An antibody Fv against a Hyphomicrobiales endonuclease domain

The surface that the antibody covered, on an endonuclease domain-containing protein from unclassified Hyphomicrobiales, ran across short helices, strands and their connecting loops, and mixed hydrophobic side chains with charged ones. Every structure and binding effect described here came from prediction rather than measurement.

The target sequence was: MLRFARQQRANAVNAETLIWREVRNRRCLGAKFQRQVPLGNFIVDFICFERRLIVEIDGPSHQSDAAARSDAGRDAWLEQEGFRVLRLPNDLVIGSPPLAVARIRSALGG

The starting Fv was: VH: EVKLVESGGGLVKPGGSLKLSCAASGFTFSSYGMSWVRQTADKRLEWVASIIAGVITFYSGSVKGRFTISRDIARNILYLQMSSLRSEDTAMYYCARSGILTIRLEHWGQGTLVTVSS VL: DVVVTQTPLSLPVSLGDQASISCRSSEVKPQYNGNIFLEWYLQKPGQSPKLLIYKASNRFPGVPDRFSGSGSGTDFTLKISRVEAEDLGVYYCFDDRGTTYKFGGGTKLEIK

Here is the predicted structure of the unmutated complex.
């Protein structure tokens, strides 16, 4: 139980760091991303205001039906504000960083 | 009722500094974006600066590095710290409220006049 | 740097006329989820600006349906189907690029 929870937390931190290394300093199609941005009652992992793109890394807790419904409500609100939300499973980011980055580039129009 | 009241304008010499305030009421201040927009005597409008998403700031190229937008959430006050003022900064300065992510300027204050002259 | 140009600079009308105001951006406006982030504001004499149209074509609540916005690419239009006295003032378009924002130079709607 505790070992699984620690591993999932460690994986989420590693996944965020992997994505940040690829998007910081306009490295991904010239887009300016900011990380850990507070929006009212929640924090988004990555946001590009000029391209209206949010990138979220979903850990295991986001795979339940309740987490999926909560994420859908937040995503709908963000989309009303003109933002696209790209959700990347944590396992995708850790297991194939190039594929995760390719999805971000595709969302940016590349 | 949304109300925005600017203050702190006045006469200042070139190279000087001035701090504008915008007292906000009638809404949850932290749930919105806030902006400064200025209007010159010829009636042209220029976006100056915005603070959105709680902490994210954007500046027009004409003021970047000289002006700082900030806010005091507890007191519902928006600020504009202006430094290295130039004659072209002379304008009526409005504060305005938008959504937390999108600069849609739905409510505007009455403005405060800044005059930069020797 | 994006340049936003409004025409005409001054638009004299008679009450009841249709009015058409143009806004041109020097760079193509992108779409996001089908949305184009271009707004129109009206500043009546002695007042602060007020929002009329958002996302190129959506009327802000309380704005009469005689106002309509349209356009895409670089060219946008605000139309007033039957001008009333309360419509007089200066109209501004607003080009929202997500991190930078530009107003057009303004169009003064006035009586002939």
């Amino acid at each position: 139980m505790l070992r699984f929870a620690r591993q999932q937390r460690a994986n989420a931190v590693n996944a965020e760091t992997l994505i940040w290394r690829e998007v910081r300093n306009r490295r991904c199609l010239g887009a300016k991303f900011q990380r850990q941005v507070p929006l009212g009652n929640f924090i988004v992992d990555f946001i590009c205001f000029e391209r209206r793109l949010i990138v979220e890394i979903d850990g295991p807790s986001h795979q339940s039906d309740a987490a999926a419904r909560s994420d859908a409500g937040r995503d709908a609100w963000l989309e009303q504000e003109g933002f696209r939300v790209l959700r990347l499973p944590n396992d995708l980011v850790i297991g194939s960083p190039p594929l995760a980055v390719a999805r971000i580039r595709s969302a940016l129009g590349g | 009722e949304v109300k925005l009241v600017e203050s702190g304008g006045g006469l200042v010499k070139p190279g000087g500094s001035l701090k504008l305030s915008c007292a906000a009421s009638g809404f949850t201040f932290s749930s919105y974006g806030m902006s400064w927009v200025r209007q010159t005597a010829d009636k042209r409008l220029e976006w100056v600066a915005s603070i959105i998403a709680g902490v994210i700031t954007f500046y027009s190229g004409s003021v970047k590095g000289r002006f700082t937008i900030s806010r005091d959430i507890a007191r519902n006050i928006l600020y504009l710290q202006m430094s290295s003022l130039r004659s072209e900064d002379t304008a009526m300065y409005y504060c305005a409220r938008s959504g937390i992510l999108t600069i849609r300027l739905e409510h505007w204050g009455q403005g405060t006049l800044v005059t930069v002259s020797s | 740097d994006v340049v936003v140009t409004q025409t005409p600079l001054s638009l004299p009308v008679s009450l009841g006329d249709q009015a058409s105001i143009s806004c041109r951006s020097s760079e193509v406006k992108p779409q996001y989820n089908g949305n184009i982030f271009l707004e129109w504001y009206l500043q009546k004499p002695g007042q602060s600006p007020k929002l009329l149209i958002y996302k190129a074509s959506n009327r802000f609540p309380g704005v009469p349906d005689r106002f309509s916005g349209s356009g895409s690419g670089t060219d946008f239009t605000l139309k007033i189907s039957r001008v009333e006295a309360e419509d007089l003032g200066v109209y501004y378009c607003f080009d929202d690029r997500g991190t930078t924002y530009k107003f057009g130079g303004g169009t003064k709607l006035e009586i002939k």

Residues are numbered sequentially along each chain, not by an antibody scheme, and those without a heavy-chain or light-chain label belong to the target. At the start, the heavy chain lay over Q34, V37 to L39, F49, W77, E81 and F83, while the light chain reached F49 to R52 and the stretch from Q80 to F83. The starting Fv served as the current lead until a variant surpassed it.

The first step combined heavy-chain T102->R with light-chain D96->W and R97->H. The threonine had grazed R52 and E81, the aspartate had formed a salt bridge with R52, and the arginine had brushed E50. What this variant did to predicted binding, relative to the current lead, was reduce it sharply. The new arginine paired with E81, but tryptophan only rested against R52 and histidine made no lasting contact. Losing the charge partner of R52 may have outweighed the new pairing.

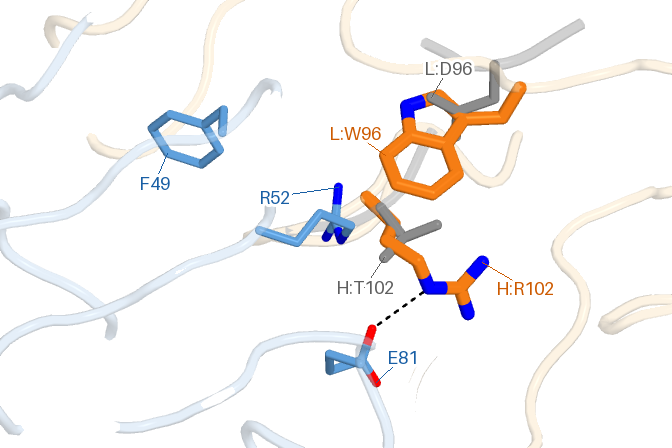
Heavy-chain T102->R and light-chain D96->W are shown near F49, R52 and E81, with old side chains gray, new ones orange and target residues blue. Only one of the repeated predictions is pictured each time, with dashes for its possible hydrogen bonds; a bond that most other predictions lack is treated as absent in the text.

The second step made heavy-chain I100->F and T102->S and light-chain G98->A. The isoleucine had lain against L39 and W77, while the threonine had skimmed R52 and E81, and the glycine F49 and R52. When binding was assessed, the variant was predicted to bind far less strongly than the current lead. Phenylalanine kept both hydrophobic partners and added G40, and serine and alanine made only glancing contacts. These contacts did not explain the drop.

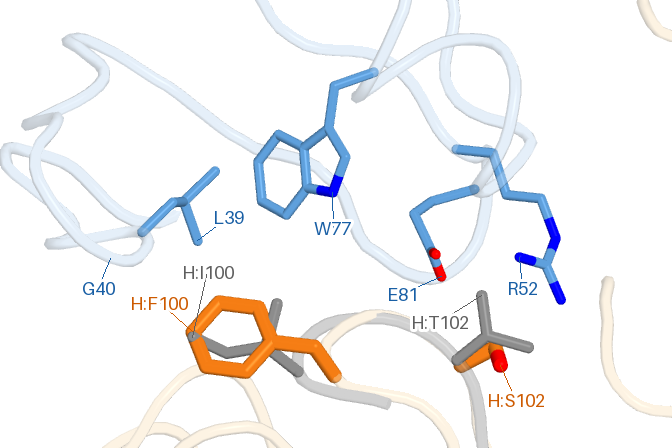
Heavy-chain I100->F and T102->S are shown with L39, G40, R52, W77 and E81.

The third step joined heavy-chain F58->Y, at a contact with F49, to light-chain D96->N and G98->A, at the R52 salt bridge and the glycine beside F49 and R52. The binder bearing them was predicted to stick to the target worse than the current lead. Tyrosine still met F49, but asparagine held R52 only through a backbone hydrogen bond, and light-chain Y32 lost its bond to the E50 backbone. Asparagine has the shape of aspartate without its charge, which again suggested that the charge mattered.

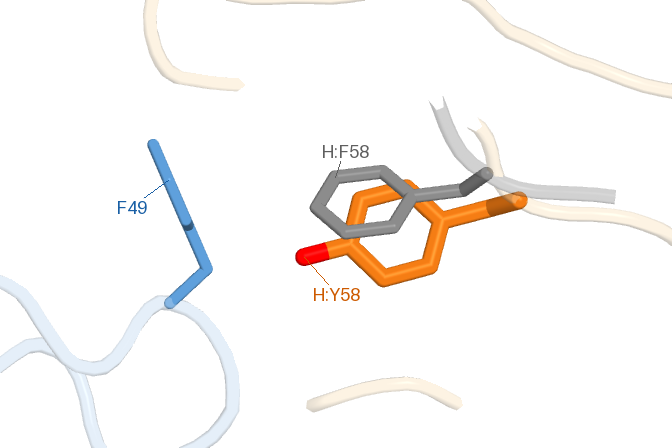
Heavy-chain F58->Y is shown beside F49.

The fourth step brought heavy-chain I52->V and T102->N and light-chain N35->K. The isoleucine had touched F49, the threonine had grazed R52 and E81, and the asparagine had lacked a regular partner. What the variant did to predicted binding was improve it, and it became the current lead. Valine retained F49, the new asparagine hydrogen-bonded to E81, and lysine reached the E79 backbone and lay along Q80. Either polar gain could have helped, since an amide can donate a bond to a carboxylate and lysine suits the exposed carbonyls at a helix end.

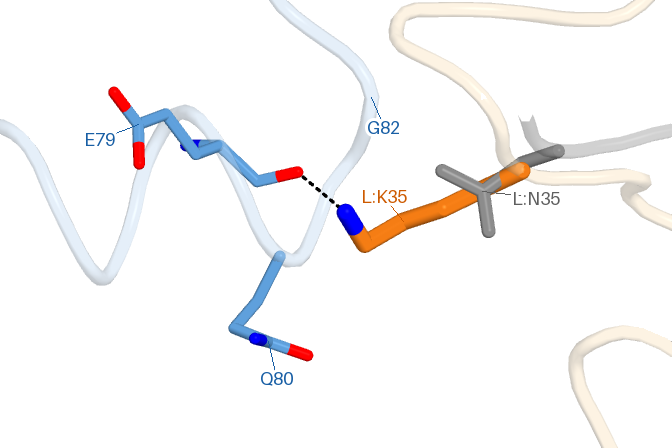
Light-chain N35->K is shown with E79, Q80 and G82.

The fifth step tried heavy-chain G54->Y and F58->Y with light-chain F37->N. The glycine had brushed P38, the heavy-chain phenylalanine had met F49, and the light-chain one had covered R52, E81 and G82. On assessment, the variant was expected to bind less strongly than the current lead. The tyrosines gained contact with P38 and a bond to the E50 backbone, respectively, but asparagine fell away from the target and light-chain Y32 lost its hold on E50 and R52. Removing aromatic cover from R52 was a plausible cost.

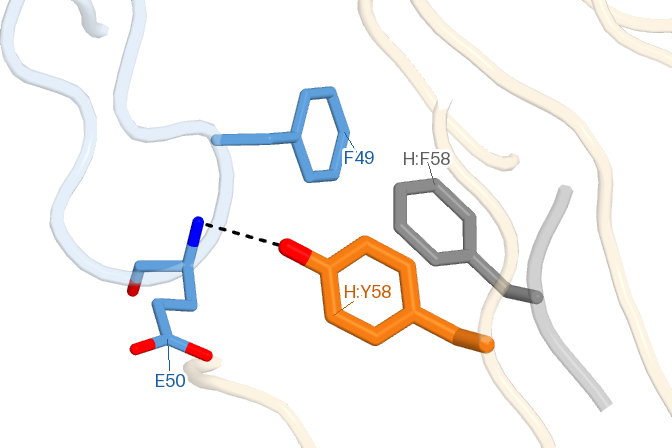
Heavy-chain F58->Y is shown with F49 and E50.

The sixth step made heavy-chain N102->D and light-chain Y32->W and R97->F. The asparagine had bonded to E81, the tyrosine had bonded to the E50 backbone while touching R51, R52 and G82, and the arginine had skimmed E50. The binder bearing these replacements stuck far worse than the current lead in the prediction. Aspartate put a negative charge beside E81, tryptophan kept only R52 and G82, and phenylalanine found no partner. Repulsion and lost hydrogen bonds probably compounded each other.

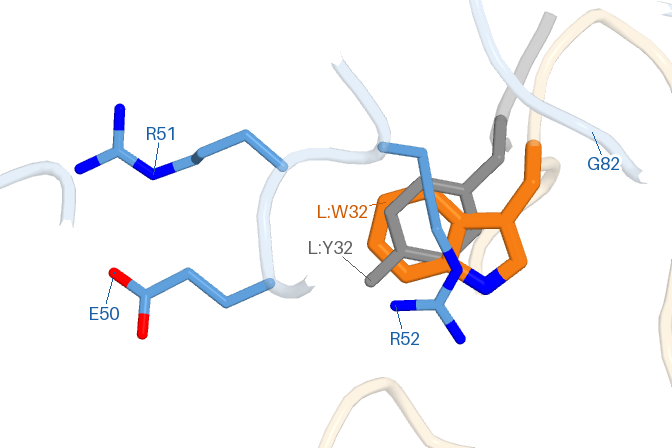
Light-chain Y32->W is shown among E50, R51, R52 and G82.

The seventh step combined heavy-chain N102->G and light-chain Y32->A, at the same E81 and E50 bonding sites, with light-chain T99->P, where threonine had touched F49 and E50. The effect on predicted binding, relative to the current lead, was to reduce it. The Fv settled differently, with alanine bonding backbone to backbone with R51, proline keeping E50, and light-chain Q31 moving in on E50 to R52. The heavy chain lost its bonds to E81 and its L101 contact with W77, losses that the new arrangement apparently did not repay.

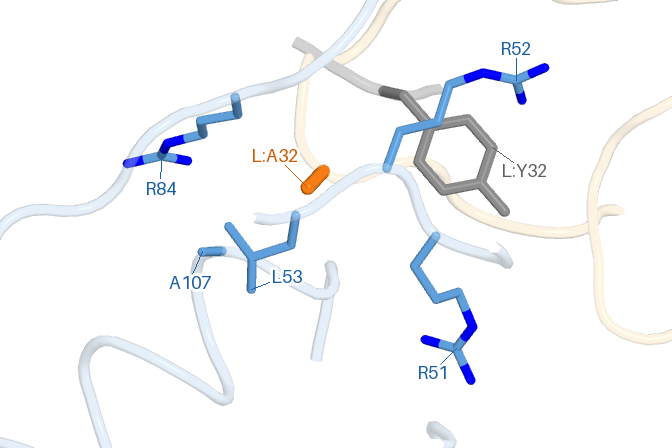
Light-chain Y32->A is shown near R51, R52, L53 and R84, with the old binder laid onto the new pose.

The eighth step made light-chain Y32->E, N33->G and G98->I. The tyrosine had spanned E50 to R52 and G82, the asparagine had touched G82 and R84 and bonded to the F83 backbone, and the glycine had grazed F49, E50 and R52. This variant was computed to bind less strongly than the current lead. Neither glutamate nor the new glycine engaged the target. Isoleucine leaned on E50 and R52, but the light-chain D96 salt bridge disappeared, so the added bulk may have disturbed that pairing.

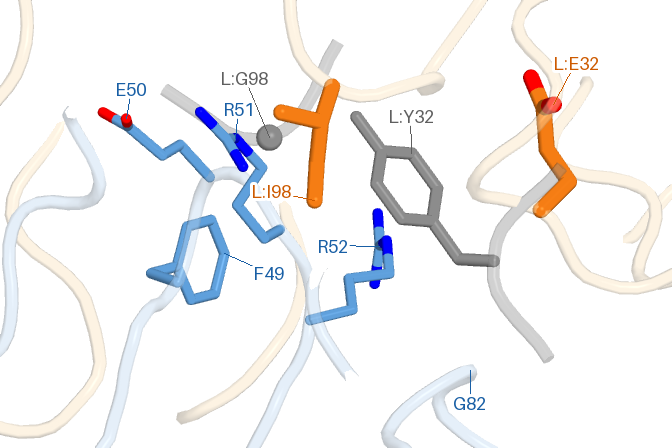
Light-chain Y32->E and G98->I are shown with F49, E50, R51, R52 and G82.

The ninth step introduced heavy-chain G99->R and light-chain Q31->E and T99->R. Only the threonine had been in regular contact, with F49 and E50. The binder bearing these replacements was predicted to stick better than the current lead, and took its place. The heavy-chain arginine formed a salt bridge with E81 as heavy-chain R104 gave one up. The glutamate stayed clear, and the light-chain arginine lay against E50, close to the like charge of R26. A better-placed partner for E81 was a possible reason, though no replacement was tested alone.

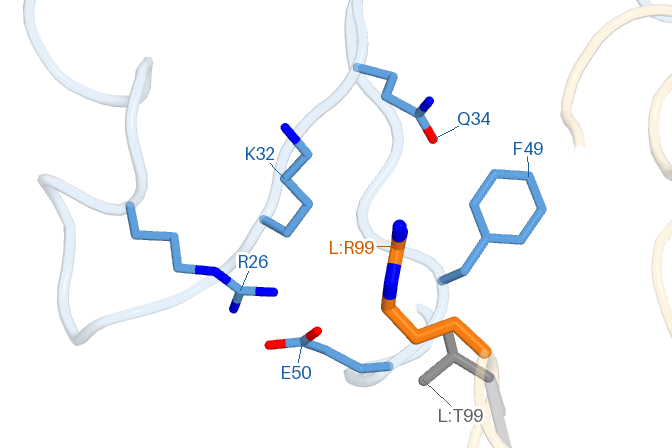
Light-chain T99->R is shown with R26, K32, Q34, F49 and E50.

The tenth step made heavy-chain V52->I, V55->G, I103->V and R104->Q. The valines had touched F49 and P38, respectively, and the other residues had been free of the target. What the variant did to computed binding was improve it, making this the current lead. The restored isoleucine met F49, and the other new residues made no lasting contact. Heavy-chain G54, however, gained a backbone-to-backbone bond with P38, and light-chain K55 bonded to the Q80 backbone. The added glycine may have let CDR-H2 bend closer to the target.

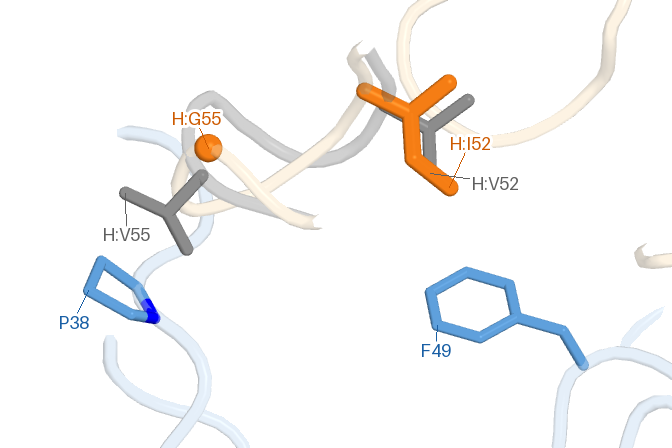
Heavy-chain V52->I and V55->G are shown with P38 and F49.

The eleventh step tried heavy-chain G54->K and I100->P with light-chain F37->M. The glycine had supplied the P38 bond, the isoleucine had met L39 and W77, and the phenylalanine had covered R52 and G82. Assessment predicted far weaker binding than for the current lead. Lysine lost the bond and merely brushed G40, proline kept only W77, and methionine only R52. Thinner contact at every altered site probably added up.

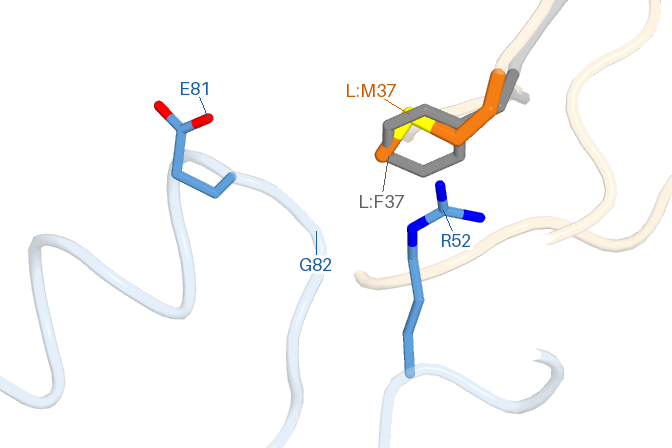
Light-chain F37->M is shown with R52, E81 and G82.

The twelfth step made light-chain Y32->W, F37->S and G98->Y. The old aromatic rings had flanked R52, also touching R51 and G82, respectively, and the glycine had skimmed F49, E50 and R52. The resulting binder was expected to stick far worse than the current lead. It could not be placed reliably on the target, so its contacts remained unknown. Reshaping so much of the space around R52 may have spoiled the fit.

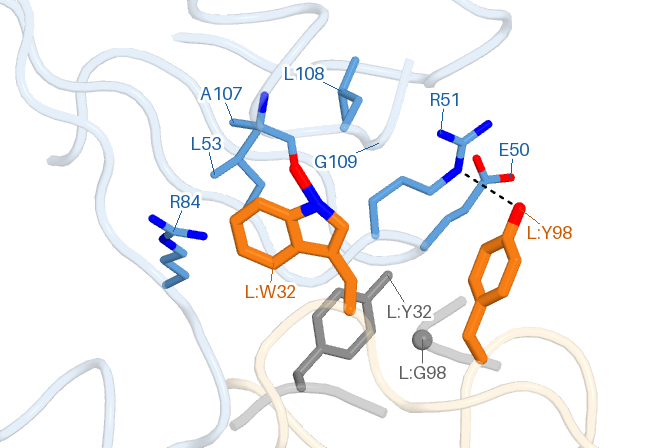
Light-chain Y32->W and G98->Y are shown with E50, R51, L53 and R84.

The thirteenth step combined heavy-chain F29->I, away from the interface, with heavy-chain I100->F at L39 and W77 and light-chain G98->P beside F49, E50 and R52. The effect on predicted binding, against the current lead, was a large reduction. Phenylalanine again added G40, proline rested on F49 and E50, and light-chain R99 gained a salt bridge with E50. The contacts offered no explanation, although strain within the loops was conceivable.

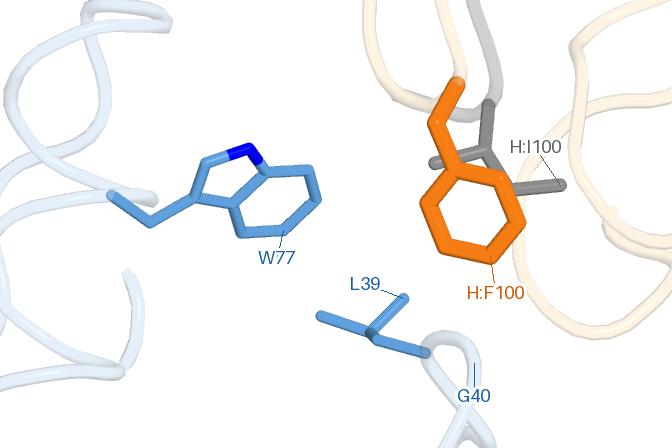
Heavy-chain I100->F is shown with L39, G40 and W77.

The fourteenth step made heavy-chain N102->W and light-chain K55->V and D96->K. The asparagine had by then bonded to both R52 and E81, the lysine to the Q80 backbone, and the aspartate to R52 through its salt bridge. The variant was modelled as binding far less strongly than the current lead. No dependable arrangement of the complex emerged. Stripping out these polar partners and putting a positive charge where R52 had met a negative one was the likely cause.

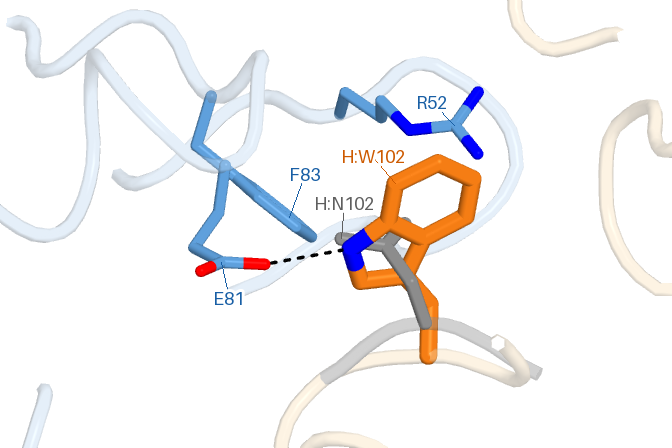
Heavy-chain N102->W is shown with R52, E81 and F83.

The fifteenth step joined heavy-chain F58->Y and N102->I to light-chain F37->G and G98->M. The old residues had, in that order, met F49, bridged R52 and E81, covered R52 and G82, and grazed F49, E50 and R52. The binder bearing them was predicted to stick far worse than the current lead. Tyrosine traded F49 for a bond to Q34, isoleucine lay against R52 and F83, glycine lost contact, and methionine touched E50. Nonpolar contact seemingly could not replace the hydrogen bonds and aromatic cover around the charged residues.

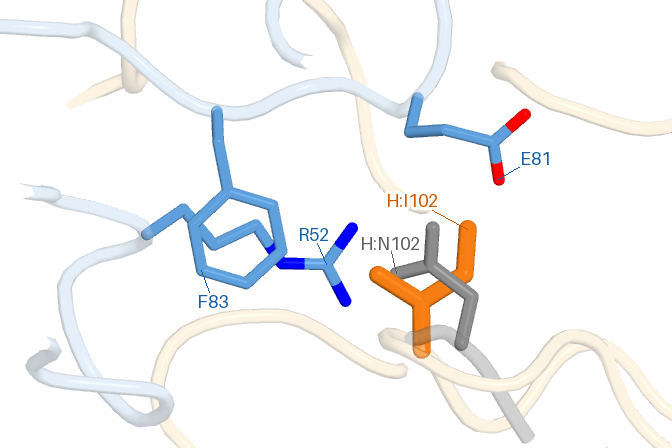
Heavy-chain N102->I is shown with R52, E81 and F83.

The best design overall was the lead from the tenth step, with a confidently modelled interface and far better predicted binding than the start. It carried heavy-chain V55->G, G99->R, T102->N, I103->V and R104->Q, and light-chain Q31->E, N35->K and T99->R.

Its sequence was: VH: EVKLVESGGGLVKPGGSLKLSCAASGFTFSSYGMSWVRQTADKRLEWVASIIAGGITFYSGSVKGRFTISRDIARNILYLQMSSLRSEDTAMYYCARSRILNVQLEHWGQGTLVTVSS VL: DVVVTQTPLSLPVSLGDQASISCRSSEVKPEYNGKIFLEWYLQKPGQSPKLLIYKASNRFPGVPDRFSGSGSGTDFTLKISRVEAEDLGVYYCFDDRGRTYKFGGGTKLEIK

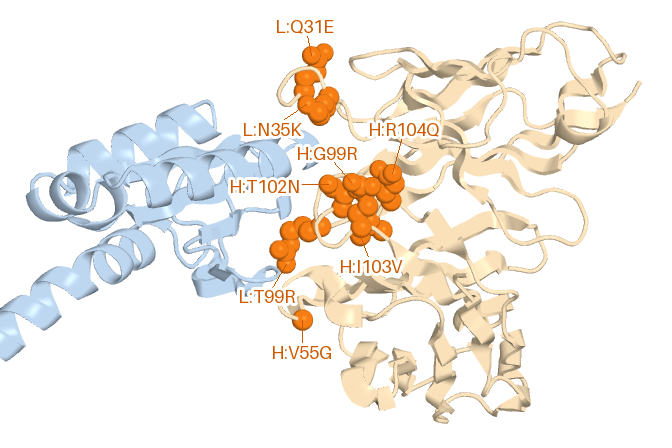
The whole final complex is shown with the target pale blue, the binder pale orange and side chains that differ from the start as orange spheres.

Although replacements always came in groups, leaving individual roles inferred, the predictions favored hydrophobic cover beside a charge-matched polar network. The cover came from heavy-chain I52, I56 and F58 on F49 and aliphatic heavy-chain I100 and L101 on L39 and W77, with heavy-chain G54 bonding to the P38 backbone. R52 was best served by an acid at light-chain 96 and the rings of light-chain Y32 and F37, E81 by arginine at heavy-chain 99, and both by a neutral amide at heavy-chain 102. Lysines at light-chain 35 and 55 suited the helix end at Q80. The predictions disfavored variants that removed the acid facing R52, put one beside E81, replaced either light-chain ring or heavy-chain I100, added a hydroxyl to heavy-chain F58, or gave light-chain G98 a side chain.